Minibinder design against a Mutator protein

The starting design is a 92-residue minibinder that lays one of its strands along a strand of the target, a Mutator protein.

Target sequence, possibly a single domain: MAQNGIVLVVSVSIFKDGEVLMIKENKPSAMNKWNFPSGRIESGEDILYAARREVKEETGFDVELTTTTGIYNFISSAGNQVVLFHFTGEVTGGSLDIKEDEIIDCKWVNMSDLVNFDNEELRDAGVIKQIGNSLVNKSFYSVNIFNQQLGK

Starting binder: SDLLELLERVEEEIREFLRNRELRPKRIEAGDYEAVLKPVGPDKLQLIVRPRARSNERAIIFRAGEEEERVYDFGPYRLRIKGLEARVERIN

Backbone model:
């Protein structure tokens, strides 16, 4: 269910040895589409914690969030308005272990090779390409712009 | 190569899974590579391929009995899975 018609999402470009992790989903809204690890922020959940949780749930990795490339506002292929908070991170622990039923492939790719994905291979290719451009251009901002959650 | 040797051994185990739907978690090693085969449901298998000294892990999950062919590239090698068959081949 969208949050009052707008879905809030975290997304993480995880880096290891100069490569970024991509996951391939196979579900009705995203059949055989590549994406960065991502997911909805849950009610009551800190934004940075949600990003780390989604990475752990989808990939098995523990990560340290290092930067944000910003906030992306778009209409998804599923028709929802999405506000996406994108982060970069480095692997600090865990090991690759896919636990979510709808992820069918998970691989490390060179950032320059991301341009070799056809738009048809990407979930919401416009936003993935926009994020990719931010990564290539090193449009990185401090995660400290995300203030401590109050009332928790 | 060690990767080809690994994938050929993995191919055999995948074929057995596709036909019998039974596989205990299994670890296969060939030189600088290891593979972990993990059932993740009654008809799904996860394959994780890890270089021992590198960060280039790969994980795939596929369903037994699927009529659509699934194709996964591992460097110069290609794994094809369809129905009861699995085959590793060199791309070029």
């Amino acid at each position: 269910m969208a949050q009052n018609g707008i879905v809030l999402v975290v997304s993480v470009s995880i880096f290891k040895d100069g490569e970024v992790l991509m996951i391939k989903e196979n579900k009705p809204s995203a059949m055989n589409k590549w994406n960065f690890p991502s997911g909805r922020i849950e009610s009551g959940e800190d934004i940075l914690y949600a990003a780390r949780r989604e990475v752990k749930e989808e990939t098995g990795f523990d990560v340290e969030l290092t930067t944000t490339t910003g906030i992306y506002n778009f209409i998804s292929s599923a028709g929802n308005q999405v506000v996406l908070f994108h982060f970069t991170g480095e692997v600090t622990g865990g090991s690759l272990d896919i636990k979510e039923d709808e992820i069918i492939d998970c691989k490390w790719v060179n950032m320059s090779d991301l341009v070799n994905f056809d738009n048809e291979e990407l979930r919401d290719a416009g936003v993935i390409k926009q994020i990719g451009n931010s990564l290539v251009n090193k449009s990185f901002y401090s995660v400290n712009i995300f203030n401590q959650q109050l009332g928790k | 190569s060690d990767l080809l040797e690994l994938l050929e051994r993995v191919e055999e185990e995948i074929r057995e899974f596709l036909r019998n739907r039974e596989l205990r978690p299994k670890r296969i090693e060939a030189g600088d590579y290891e593979a972990v085969l993990k059932p993740v449901g009654p008809d799904k298998l996860q394959l994780i391929v890890r270089p021992r000294a590198r960060s280039n892990e790969r994980a795939i999950i596929f369903r037994a009995g699927e009529e659509e062919e699934r194709v996964y590239d591992f460097g110069p090698y290609r794994l094809r899975i369809k129905g009861l068959e699995a085959r590793v081949e060199r791309i070029n």

All structures and effects on binding here are computed, not measured. Residues belong to the binder unless marked as the target's.

In the binder's fourth strand, Ala59 and Ile61 form backbone hydrogen bonds with target Cys106 and Ile104, respectively. Both side chains rest against target Ile98, and Ala59 also meets target Leu96. Arg58 forms a salt bridge with target Asp105, which Tyr72 contacts from the fifth strand. Around this core, Lys38, Lys44 and Glu57 pair with target Asp97, Asp101 and Lys16, respectively.

Round 1 changes asparagine 56 to glutamate, and the modelled interaction gets weaker. Asn56, in the loop before the fourth strand, only grazes target Glu19 and Trp108. The variant cannot be placed reliably, so repulsion from target Glu19 is only a possible cause. The starting design remains the incumbent, the best so far.

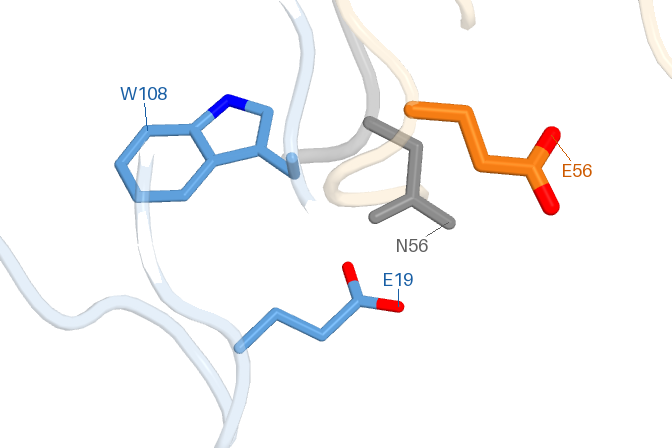
Asparagine 56 to glutamate near target Glu19 and Trp108, with the old side chain gray, the new one orange and target residues blue. Throughout, dashed lines are the polar contacts of just the one model drawn; a bond that most other predictions lack is treated as absent in the text.

Round 2 changes arginine 50 to lysine in the third strand, giving a better predicted binder. Arg50 hydrogen bonds to the backbone of target Leu96, whereas Lys50 has no lasting partner. Elsewhere, Ile61 gains packing against target Ile104, while Ala59 loses target Ile98 and Arg70 loses its hydrogen bond to target Asn32. These shifts do not readily explain the gain. Lys50 is carried forward.

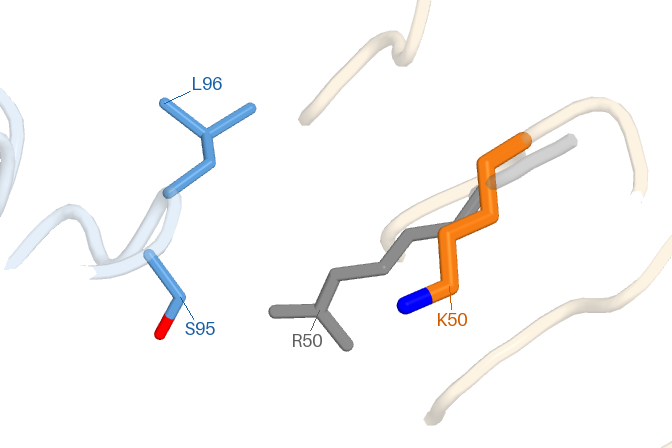
Arginine 50 to lysine, with target Ser95 and Leu96.

Round 3 tries asparagine 56 to glutamate on the new incumbent, and it is predicted to be deleterious. Glu56 brushes target Trp108 but no longer target Glu19. Neighboring Glu57 loses its salt bridge to target Lys16, although Arg70 regains target Asn32. An extra negative charge probably sits poorly near the target's glutamate, and Asn56 stays.

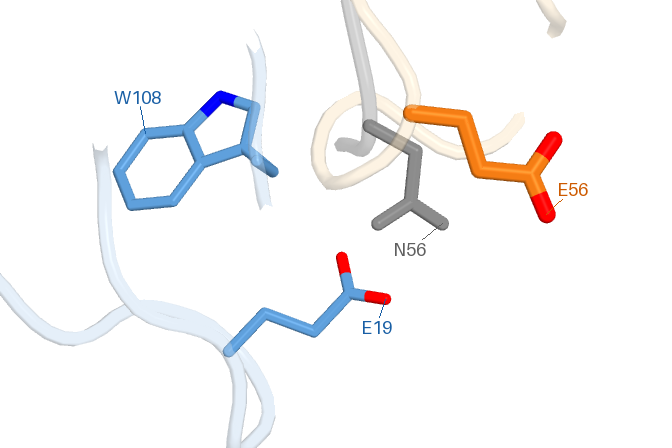
Asparagine 56 to glutamate, with target Glu19 and Trp108.

Round 4 combines serine 55 to glutamate with arginine 70 to glutamate. The pair is predicted to weaken binding and is dropped. Loop position 55 has no persistent contact either way, while Glu70 gives up the arginine's light touch on target Asn26, Asn32 and Ile104. Ala59 recovers target Ile98, but Ile61 stops packing against target Ile104. Neither change can be blamed alone.

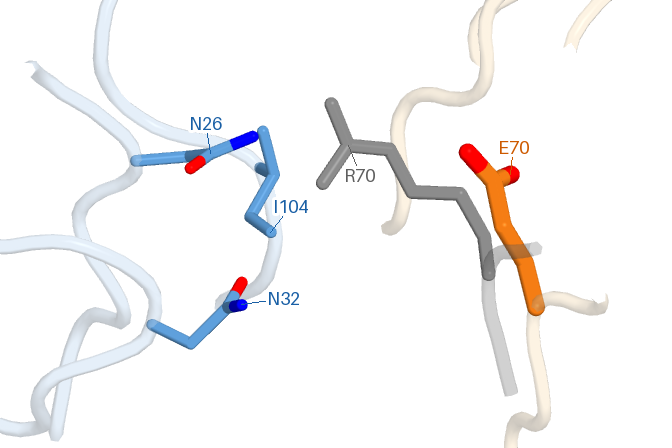
Arginine 70 to glutamate, with target Asn26, Asn32 and Ile104.

Round 5 changes lysine 38 to leucine and asparagine 56 to threonine, and the result is a poorer predicted binder. Thr56 settles against target Lys16 and Trp108, and Arg54 and Arg63 gain salt bridges to target Glu19 and Asp101. However, Leu38, in the second strand, cannot keep the salt bridge to target Asp97, and Gln46 loses its packing against target Ile98. These losses may outweigh the gains, and the incumbent stands.

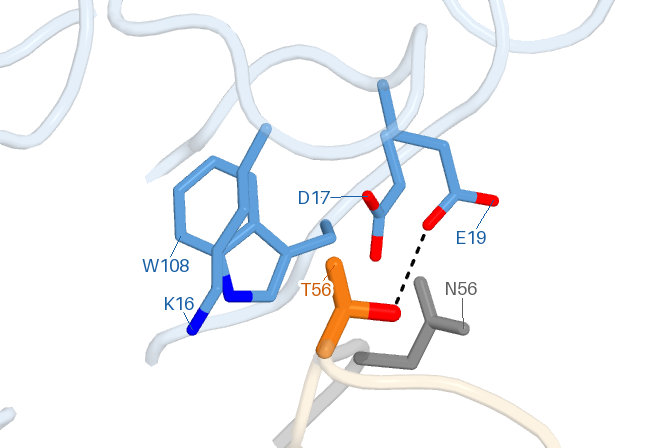
Asparagine 56 to threonine, with target Lys16, Asp17, Glu19 and Trp108.

Round 6 changes tyrosine 72 to arginine, and the modelled interaction gets much weaker. Tyr72 lies against target Asp105. An arginine could in principle pair with that acid, yet the variant has no dependable placement. This suggests that the ring's packing matters more here than a complementary charge. The change is discarded.

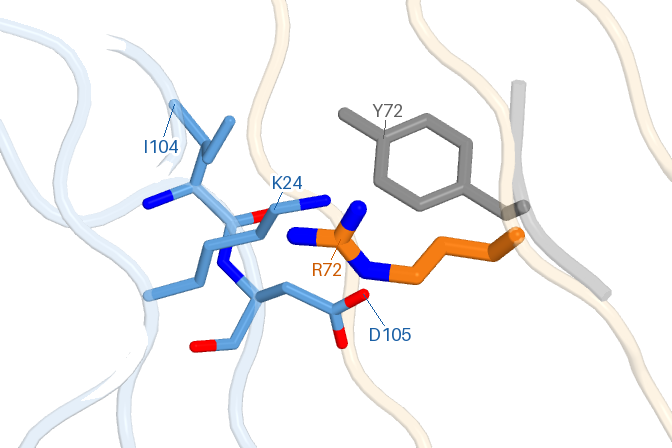
Tyrosine 72 to arginine, laid onto the earlier design's pose, with target Lys24, Ile104 and Asp105.

Round 7 pairs serine 55 to glycine with tyrosine 72 to phenylalanine, and is predicted to be beneficial. Phe72 lies against target Asp105 as the tyrosine does, so the hydroxyl appears dispensable. Gly55, like the serine, holds no target residue, and Arg70 recovers its hydrogen bond to target Asn32. The gain could come from the ring, from glycine's freedom to bend the loop, or from both. Both changes join the incumbent.

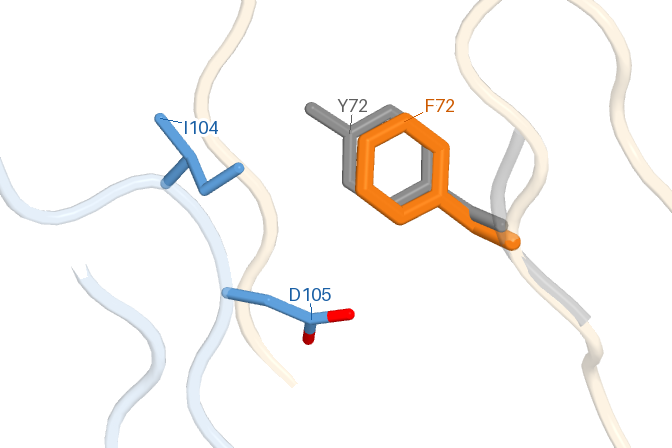
Tyrosine 72 to phenylalanine, with target Ile104 and Asp105.

Round 8 changes arginine 58 to phenylalanine and phenylalanine 72 to histidine, giving a far poorer predicted binder. Phe58 preserves the arginine's packing against target Lys107 but loses the salt bridge to target Asp105. His72 hydrogen bonds to that aspartate in place of packing against it, and Arg70 moves from target Asn32 to the backbone of target Ile104. The new bonds seem a poor substitute for the charge pair and nonpolar ring. Neither change is kept.

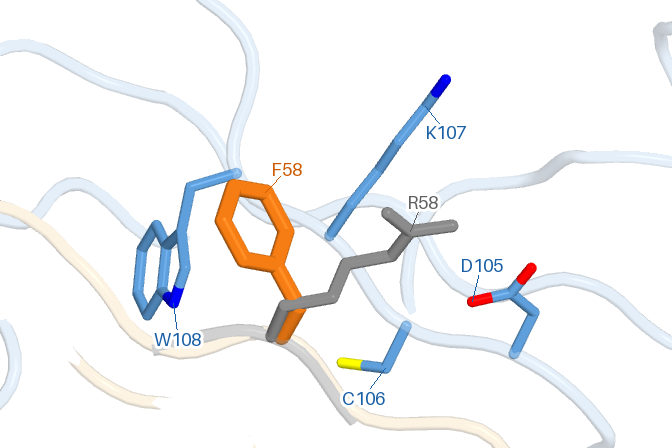
Arginine 58 to phenylalanine, with target Asp105, Cys106, Lys107 and Trp108.

In round 9, alanine 59 to lysine is predicted to be severely damaging. Ala59 tucks its methyl group against target Leu96 while its backbone pairs with target Cys106. The variant yields no trustworthy complex. A long, charged side chain probably cannot fit this hydrophobic spot without disturbing the paired strands, and Ala59 stays.

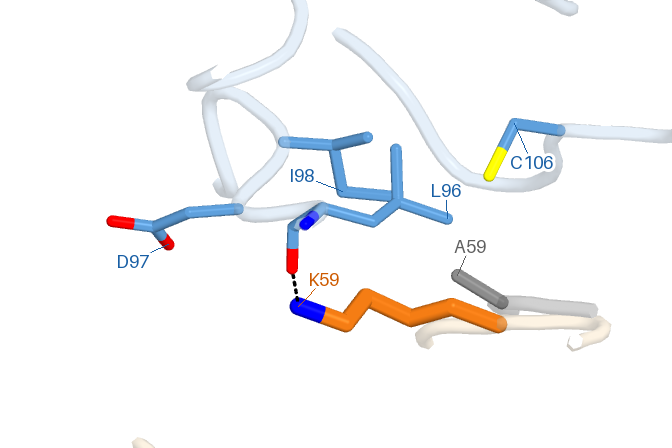
Alanine 59 to lysine, with target Leu96, Asp97, Ile98 and Cys106.

Round 10 changes lysine 38 to alanine and asparagine 56 to valine, which together are predicted to weaken binding greatly. In the current incumbent, Asn56 lies against target Lys16 and Trp108 and hydrogen bonds to target Glu19 and the backbone of target Lys16. Valine keeps only the packing, and Ala38 forfeits the salt bridge to target Asp97. Lost polar contacts are the likely cause, though the two positions cannot be separated. The pair is dropped.

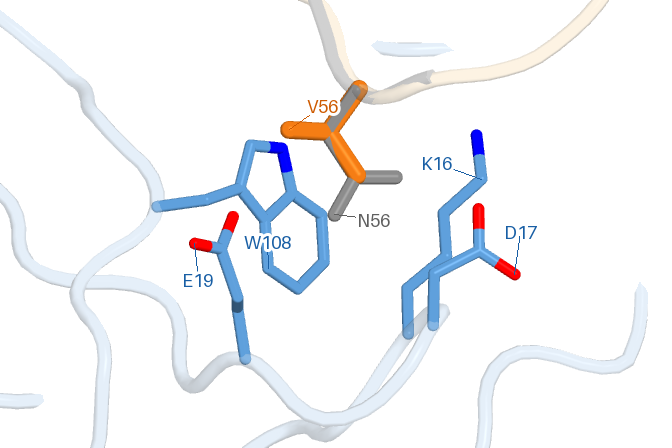
Asparagine 56 to valine, with target Lys16, Asp17, Glu19 and Trp108.

Round 11 brings glutamine 46 to glycine and glutamate 57 to aspartate, and the modelled interaction gets far weaker. Gly46 loses the glutamine's hydrogen bonds to target Asp97 and the backbone of target Ile98, and may also loosen the third strand. The shorter Asp57 still meets target Leu96 but lacks the salt bridge to target Lys16, which gains a hydrogen bond from Asn56. Either change could be responsible, and the incumbent holds.

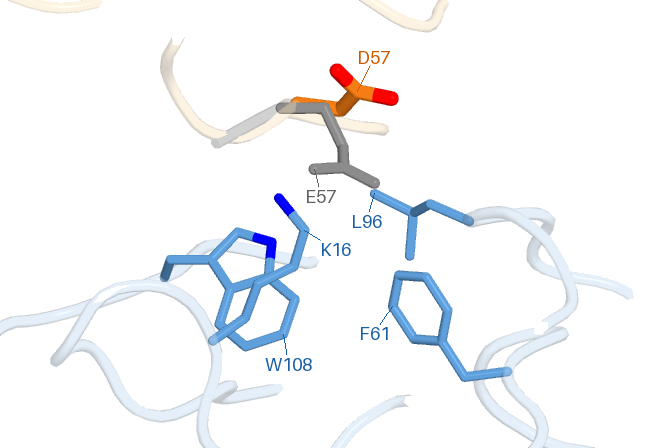
Glutamate 57 to aspartate, with target Lys16, Phe61, Leu96 and Trp108.

Round 12 changes glutamate 57 to serine and isoleucine 61 to arginine, a combination predicted to strengthen binding. Arg61 gives up packing against target Ile104 but keeps the backbone pairing with it and the contact with target Ile98. It adds a hydrogen bond to the backbone of target Ile98 and a salt bridge to target Asp101. Arginine plausibly suits this site because its stem can cover a hydrophobic residue while its tip reaches the acidic loop.

Ser57 trades the glutamate's contacts with target Lys16 and Leu96 for a backbone hydrogen bond to target Trp108. Asn56 gains a hydrogen bond to target Lys16 and Ala59 regains target Ile98, although the positive charges of Arg58 and target Lys107 now lie close. The credit belongs to the pair, and both are carried forward.

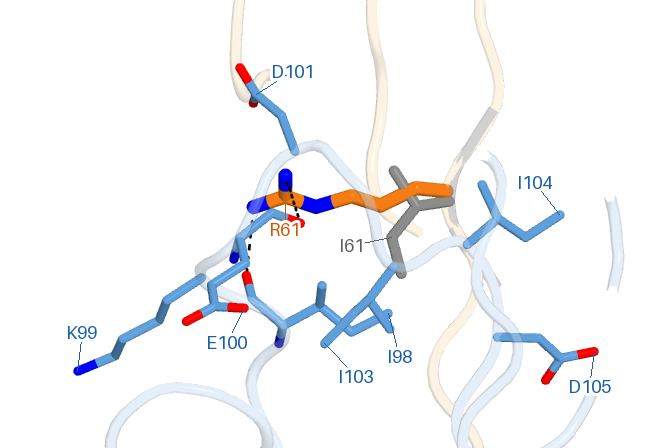
Isoleucine 61 to arginine, with target residues including Ile98, Asp101 and Ile104.

Round 13 changes arginine 58 to lysine and isoleucine 60 to alanine, and is predicted to be strongly deleterious. Both original residues engage target Asp105, Arg58 by a salt bridge and Ile60 by packing. The variant cannot be positioned with confidence. Keeping the charge is not enough in this pair, perhaps because lysine has less reach or because alanine leaves a gap. Neither is adopted.

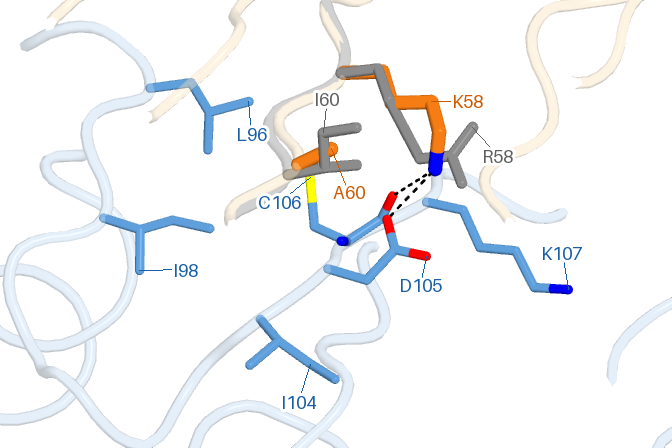
Arginine 58 to lysine and isoleucine 60 to alanine, with target Leu96, Ile98 and Ile104 through Lys107.

Round 14 takes asparagine 56 to valine and arginine 61 to alanine, producing a poorer predicted binder. Val56 rests against target Lys16 and Trp108 without the asparagine's hydrogen bonds. Ala61 retains the strand pairing and touches target Ile98, but loses the hydrogen bond to it and the salt bridge to target Asp101. Arg63 picks up that aspartate, apparently without making up the difference. The incumbent is unchanged.

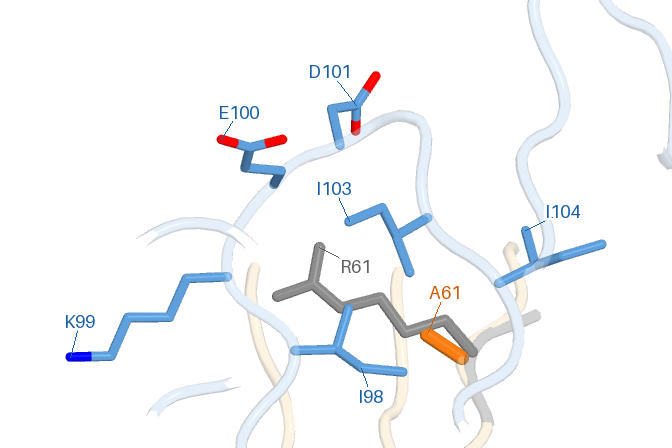
Arginine 61 to alanine, with target Ile98 through Asp101, Ile103 and Ile104.

In round 15, arginine 58 to leucine is predicted to be highly damaging and is set aside. Leucine removes the like charge beside target Lys107 but cannot form the salt bridge to target Asp105, and no reliable arrangement emerges. As a lone change, it suggests that the salt bridge is worth more than any repulsion costs.

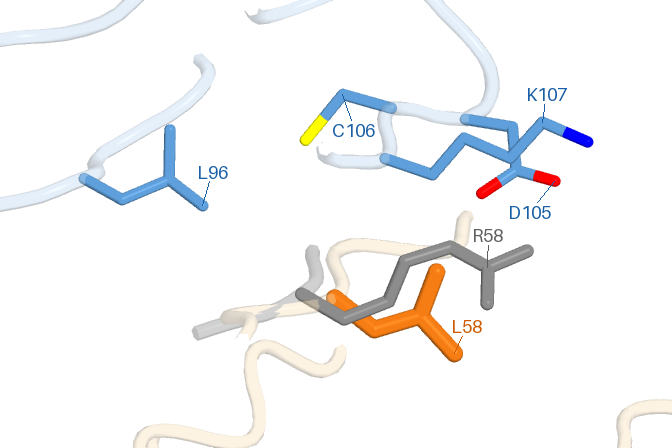
Arginine 58 to leucine, with target Leu96, Asp105, Cys106 and Lys107.

Round 16 changes arginine 58 to valine, and the modelled interaction gets much weaker. Valine generally suits strands, but it has neither the charge nor the length to pair with target Asp105, which may be why the variant's placement is uncertain. Arg58 stays.

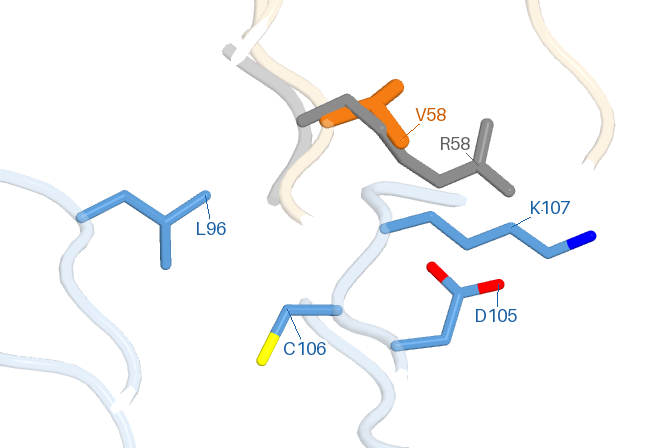
Arginine 58 to valine, with target Leu96, Asp105, Cys106 and Lys107.

The best design overall comes from round 12 and carries Lys50, Gly55, Ser57, Arg61 and Phe72. It is a far better predicted binder than the start, with a confidently modelled interface.

Final binder: SDLLELLERVEEEIREFLRNRELRPKRIEAGDYEAVLKPVGPDKLQLIVKPRARGNSRAIRFRAGEEEERVFDFGPYRLRIKGLEARVERIN

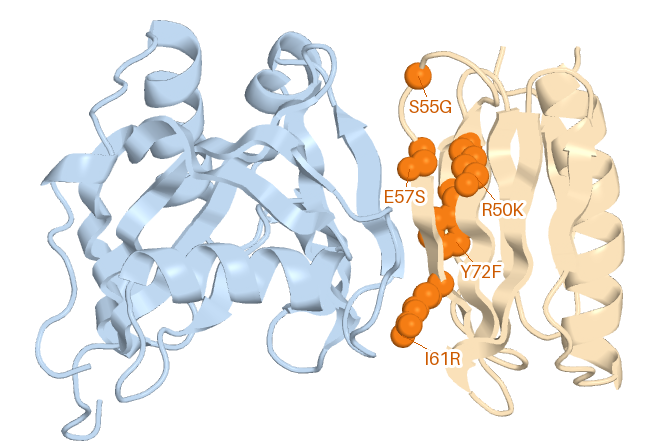
The final complex, with the target pale blue, the binder pale orange and side chains that differ from the start as orange spheres.

Against this target, the predictions favor a binder strand paired with target Ile104 and Cys106. They favor arginine at 58 for target Asp105, a small alanine at 59 against target Leu96 and Ile98, and a tyrosine or phenylalanine ring at 72. Single changes support these choices, and argue against leucine or valine at 58, lysine at 59 and arginine at 72. They also favor lysine over arginine at 50, for no evident reason, and disfavor glutamate at 56.

With less certainty, because the evidence comes from paired changes, the predictions favor Arg61 reaching target Asp101, accompanied by Ser57, and Ile60 covering target Asp105. They also favor keeping Lys38 and Gln46 directed at target Asp97, and a neutral, hydrogen-bonding asparagine at 56. Variants that trade these polar contacts for small or nonpolar side chains are consistently poorer predicted binders, even when they gain contacts elsewhere.